Changing a minibinder against a cold shock domain protein

The target is a cold shock domain-containing protein from the Terrabacteria group, possibly one domain of it: MARGKIKRIFAERGYGFIRLEDNSEVFFHRSSVKDTAFESLAEGQEVEVQVQSAARGPRASEVKPVQEQSRT

The starting minibinder: QSAEEIRNKRIVDLLAPYFKRAFRKMRRRRASGMSFSDASEKFLDDIEKIIRERLGEEEASKLSADDIIKIIDIFLERVAAQ

In silico complex, binder last:
Amino acid sequence: MARGKIKRIFAERGYGFIRLEDNSEVFFHRSSVKDTAFESLAEGQEVEVQVQSAARGPRASEVKPVQEQSRT
Amino acid sequence: QSAEEIRNKRIVDLLAPYFKRAFRKMRRRRASGMSFSDASEKFLDDIEKIIRERLGEEEASKLSADDIIKIIDIFLERVAAQ
């Protein structure tokens, strides 16, 4: 799983883009959103992302909110 | 396979030459420096326009936004397999 922030959401179209920590971008579809509803995601929100192989281009197979944990 | 899955595969079969041209355009935009997100958005717009133009408004309106993405995925997977 990679970590990133939601760059853009197109709510009516059901997809969006995530900027990963390495500054690359990935596409995601609402069907890949786990542990929450797609409609609850917001631009700038931190997410964990499973990136699919490059053969299909940069795409998330799984997107889920970063679980809130103890941070120092 | 659901009836929707069969329909989506048939749409890709019918429209693949047009989708291939749109995909080449996306790659040219990327090569010229356009961001992945911007080039991808234009590609999705191009695909939706092709579907409306070739299938007509009535048939295109039967496709949900999710169907459009599934159609694109079928197409891209086939391109990657070649």

All structures and binding effects described here are computed, not measured.

The first variant makes the binder changes S35K and L44S, and predicted affinity falls sharply. Originally, loop residue S35 grazes the target's K7 and E25, while L44 in helix 2 rests against its Y15. The variant has no reliable pose, so one can only suspect repulsion from K7 or lost hydrophobic contact.

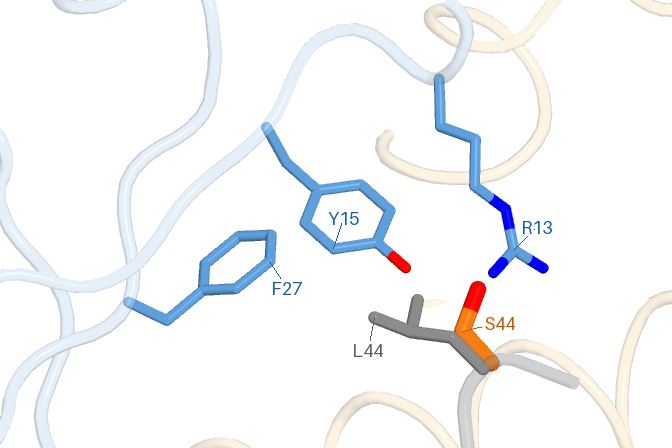
L44S, laid onto the earlier design's pose, near target R13, Y15 and F27, with the old side chain gray, the new one orange and target residues blue. These views use one predicted model apiece and draw its polar contacts as dashes; the description keeps to bonds found in a majority of the models.

S37K with E48Q, both in helix 2, is predicted to be strongly deleterious. S37 hydrogen-bonds to the target's K7 and E25, and E48 forms a salt bridge with its R13. No convincing complex emerges; lysine may fit poorly beside K7, and glutamine cannot form a salt bridge.

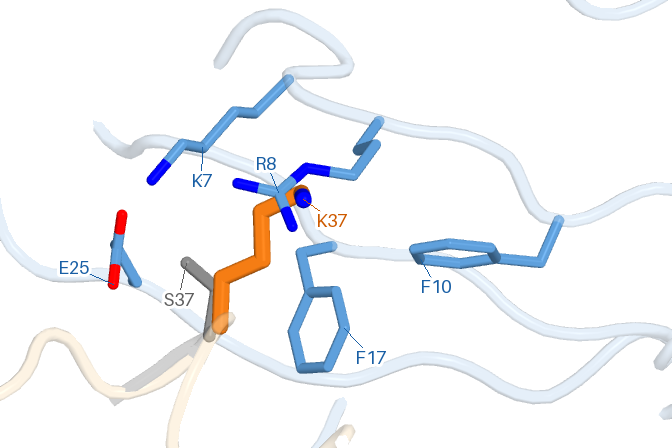
S37K, laid onto the earlier design's pose, near target K7, F17 and E25.

With L44Y alone, the modelled interaction gets much stronger. Leucine touches the target's Y15, whereas tyrosine reaches R13 too, plausibly because an aromatic ring suits both another ring and arginine's flat charged group. In helix 4, I69 gains a backbone hydrogen bond with target R56 and L76 meets target A55, though D66 loses its packing against target H29. This becomes the best design so far.

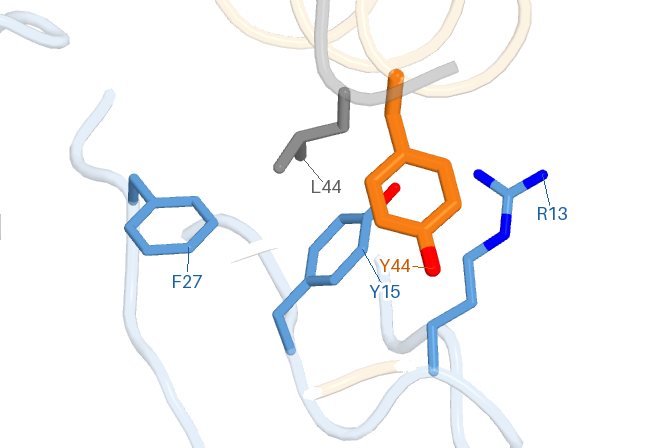
L44Y beside target R13, Y15 and F27.

Adding S35T and L76I is predicted to diminish binding. T35 gains a hydrogen bond to the target's K7, and I76 keeps leucine's contacts with its A55 and R56, but the binder's I69 loses its bond to R56. An added hydrogen bond does not guarantee a better interface, and neither change is kept.

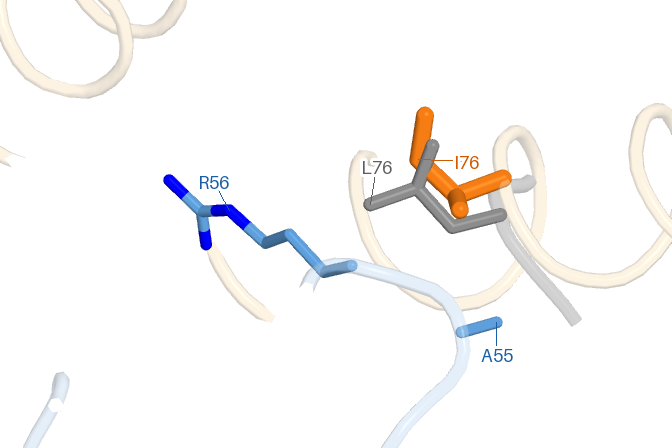
L76I beside target A55 and R56.

Y44F and E77P together make predicted affinity fall steeply. Phenylalanine, lacking tyrosine's hydroxyl, keeps the target's Y15 but loses R13. Proline retains little of E77's contact with target A55 and may distort helix 4, where I69 loses its hydrogen bond. Either change could be responsible.

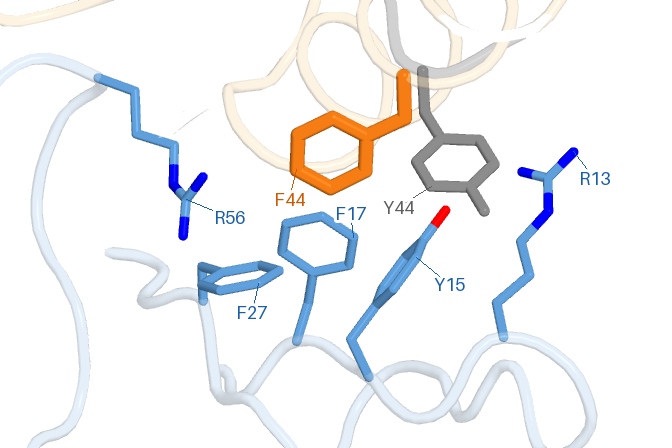
Y44F among target R13, Y15, F17, F27 and R56.

For S35R with F36L, the modelled interaction gets far weaker. F36 in helix 2 lies against the target's F17, E25 to F27, and R56 to P58. The variant's placement is uncertain, but leucine may underfill this broad patch, and arginine adds positive charge near target K7.

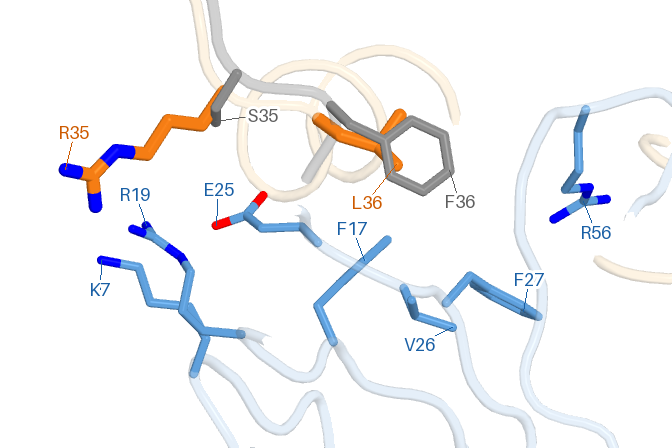
F36L and S35R near target K7, F17, E25, F27 and R56.

E41S plus E77K is predicted to be highly deleterious. In helix 2, serine still touches the target's F10 but reduces a salt bridge with R8 to a hydrogen bond. K77 sits close to target R56, where like charges probably repel. The binder's F36 and Y44 also shed some contacts.

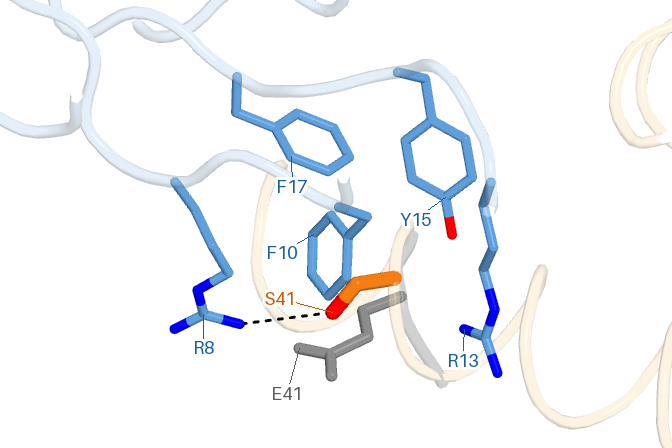
E41S near target R8, F10 and R13.

Predicted affinity falls with A65G and E77N, both in helix 4. Glycine largely gives up alanine's contact with the target's R13, asparagine hardly reaches its A55, and I69's hydrogen bond disappears. Glycine's flexibility may also loosen the helix.

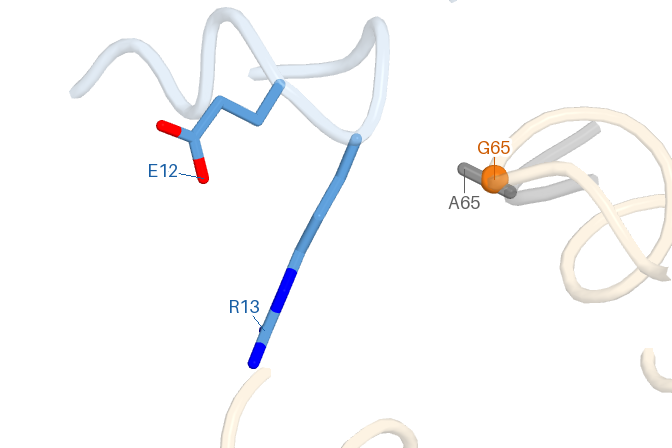
A65G beside target E12 and R13.

Combining F36A and I69N is predicted to diminish binding greatly. Alanine keeps the target's F17 and E25 but leaves the rest of phenylalanine's patch. N69 hydrogen-bonds to target R56 and the backbone of R13, yet abandons F27 and H29. Polar bonds seem a poor exchange for hydrophobic coverage here.

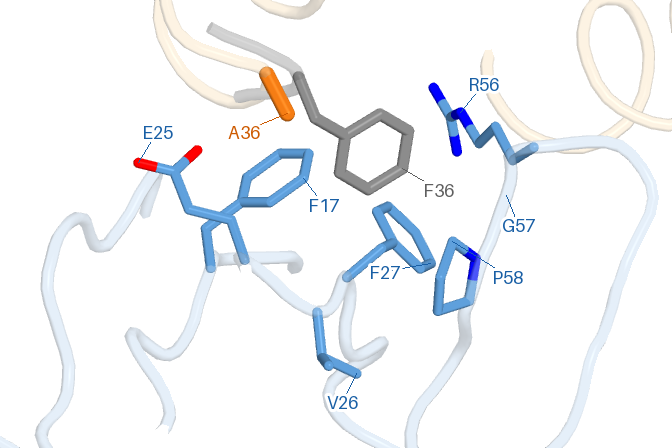
F36A facing target F17, E25 to F27, and R56 to P58.

S37Y with D38Q, in helix 2, makes the modelled interaction much weaker. Tyrosine leans on the target's K7, R8 and F17 but loses serine's hydrogen bonds, while glutamine forfeits D38's salt bridge with R8. Contacts slip at binder F36, I69 and L76 too, suggesting that the bulky ring disturbs the fit.

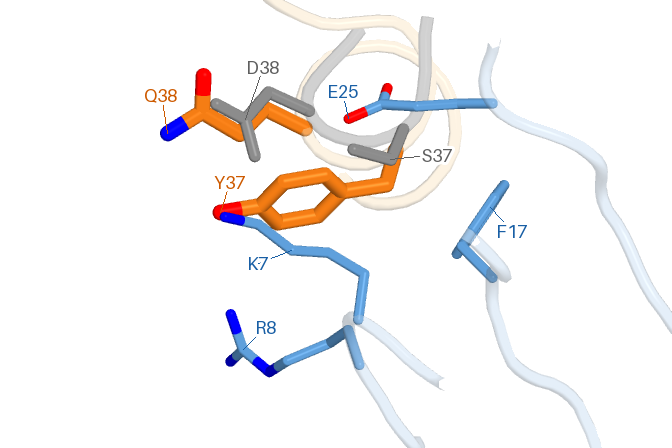
S37Y and D38Q near target K7, R8, F17 and E25.

The pair A16E and D45N is predicted to boost binding. Position 16, in helix 1, makes no lasting target contact before or after. In helix 2, N45 hydrogen-bonds to the target's R13 where aspartate formed a salt bridge. These contacts do not explain the gain. Both changes join L44Y in the best design so far.

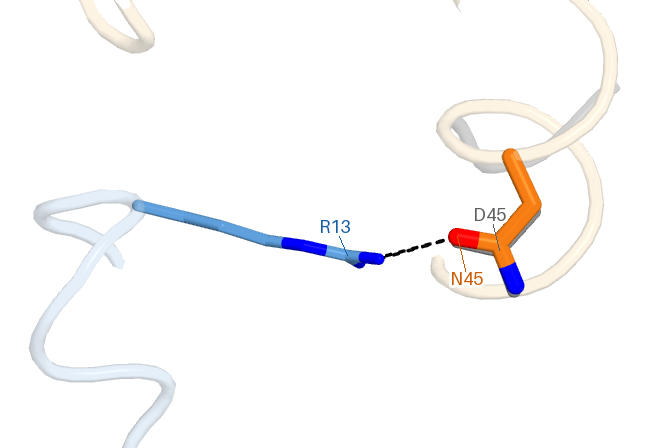
D45N beside target R13.

With E41D and A65R, predicted affinity falls a long way. Beforehand, E41 touches the target's F10 and A65 its R13; afterwards, no dependable pose is found. Arginine may crowd and repel R13, and aspartate has less reach than glutamate.

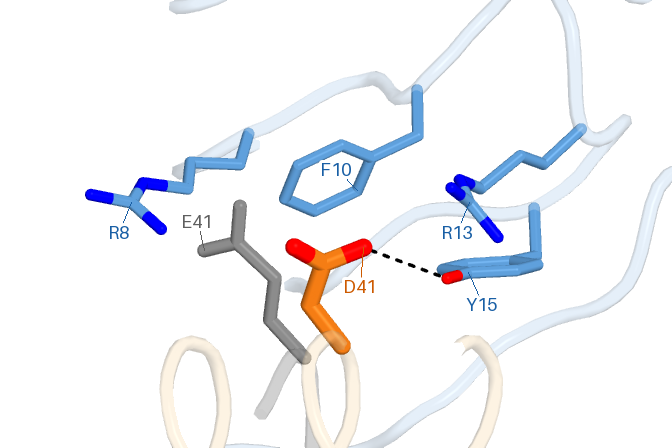
E41D near target R8, F10 and R13.

S37V and A65D are predicted to be very deleterious together. Valine touches the target's K7, R8, F10 and F17, but has no hydroxyl to bond with K7 and E25, and neighbouring binder F36 loses part of its hold. D65 only brushes target E12 and R13, despite a charge that complements arginine.

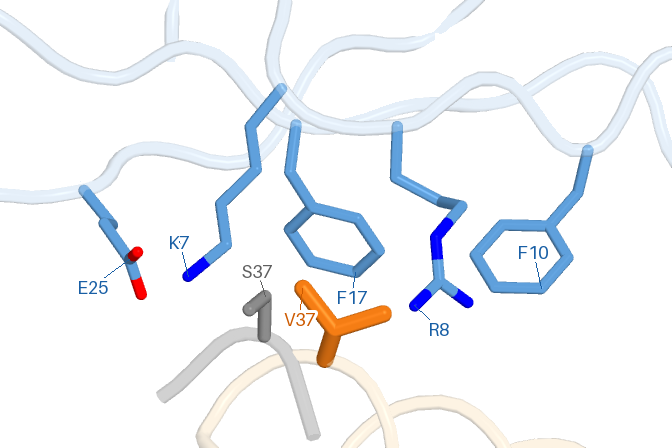
S37V among target K7, R8, F10, F17 and E25.

A65P on its own is predicted to be neutral. Proline touches the target's R13 as alanine does, suggesting that a compact nonpolar side chain suffices here. The best design so far keeps alanine.

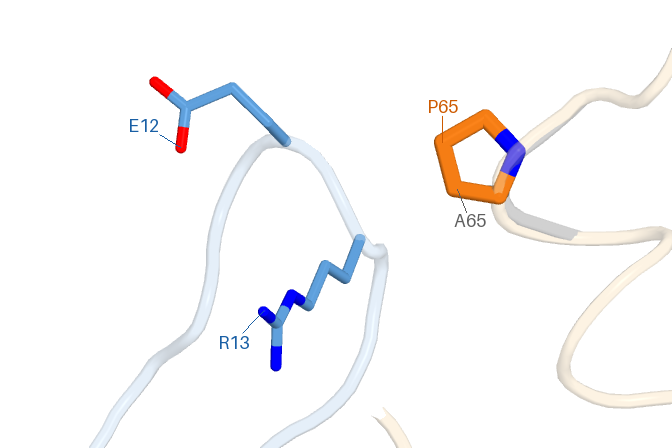
A65P beside target E12 and R13.

The modelled interaction gets weaker with E41S and I72T. Serine preserves contact with the target's F10, while threonine in helix 4 loses isoleucine's faint touch on R56. Binder Y44 shifts from target R13 towards F27 and R59, and F36 leaves R56 and G57. Similar losses accompany the earlier E41S variant, hinting that glutamate helps seat helix 2.

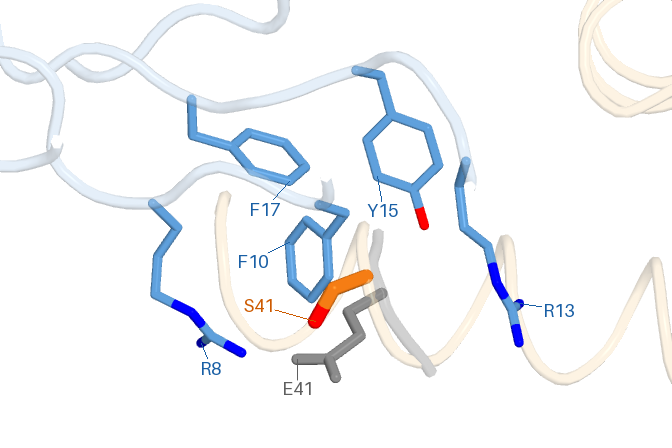
E41S among target R8, F10, R13, Y15 and F17.

Y44W with L76M is predicted to diminish binding. Tryptophan keeps the target's R13 and Y15, but methionine holds only R56, losing A55. Binder F36 also leaves target V26, F27 and R56, perhaps because the larger ring at 44 shifts helix 2.

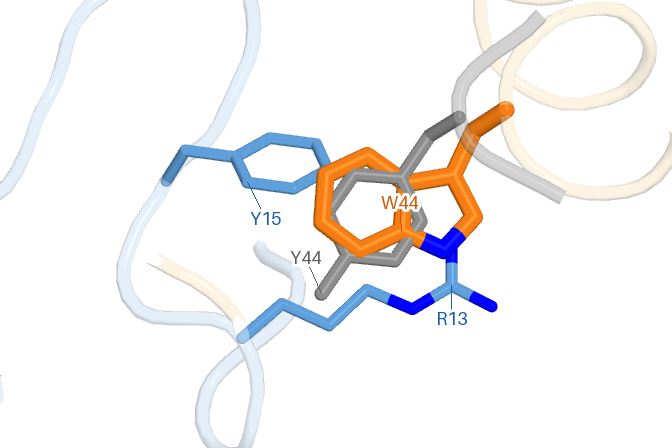
Y44W beside target R13 and Y15.

S35A and D73P make predicted affinity fall sharply. Alanine, like serine, only skims the target's K7 and E25. Proline removes D73's salt bridges with target R56 and R59 and may bend helix 4, making it the likelier cause. Binder F36 and I69 lose their links to R56 as well.

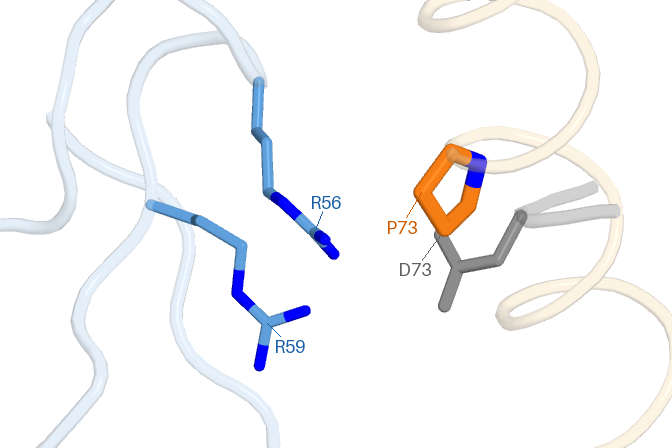
D73P beside target R56 and R59.

K9E and M26Y, both in helix 1, are predicted to be beneficial. Position 9 has no persistent target contact either way, and Y26 just brushes the target's R56, which methionine did not. Contacts explain little; a more stable binder or better charge balance is possible. Both changes are carried into the best design so far.

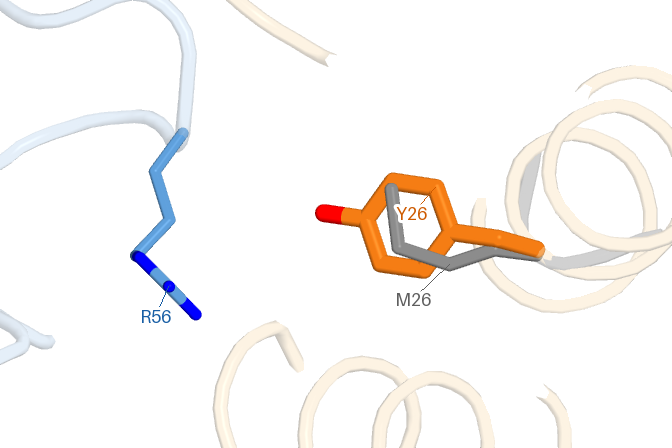
M26Y near target R56.

With D66S and D73K, the modelled interaction gets far weaker. Serine loses D66's hydrogen bond to the target's H29, and lysine replaces D73's salt bridges with a like charge beside R56. Binder F36 and I69 also disengage from R56, consistent with repulsion there.

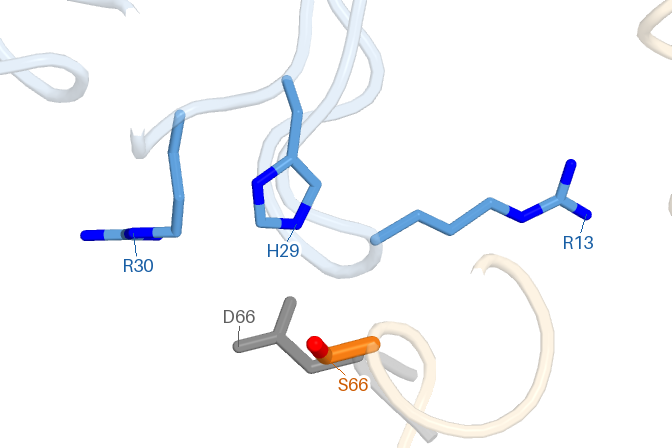
D66S near target R13, H29 and R30.

The best design overall carries K9E, A16E, M26Y, L44Y and D45N. Its interface is modelled with confidence, and its predicted binding is much stronger than at the start.

Its sequence: QSAEEIRNERIVDLLEPYFKRAFRKYRRRRASGMSFSDASEKFYNDIEKIIRERLGEEEASKLSADDIIKIIDIFLERVAAQ

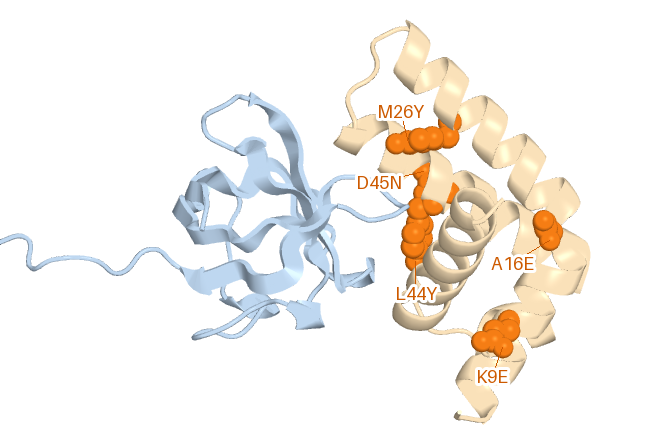
The final complex, with the target pale blue, the binder pale orange and side chains that differ from the start as orange spheres.

The predictions favor a binder that covers this target's exposed aromatic residues using helices 2 and 4. That means a broad ring at F36 against target F17 and F27, tyrosine at 44 against R13 and Y15, and hydrophobic I69 against Y15, F27 and H29, with L76 meeting A55 and R56. Only tyrosine 44 is shown to help by a single change; the other preferences rest largely on paired changes.

Around this core, the models favor small, hydrogen-bonding S37 for target K7 and E25, acidic D38 and E41 for R8, D66 for H29, and acidic D73 for R56 and R59. Neutral N45 serves beside R13, and position 65 accepts alanine or proline. The predictions argue against positive charges near the target's K7, R13 and R56, bulkier side chains at 37, smaller ones at 36, and proline at 73 or 77.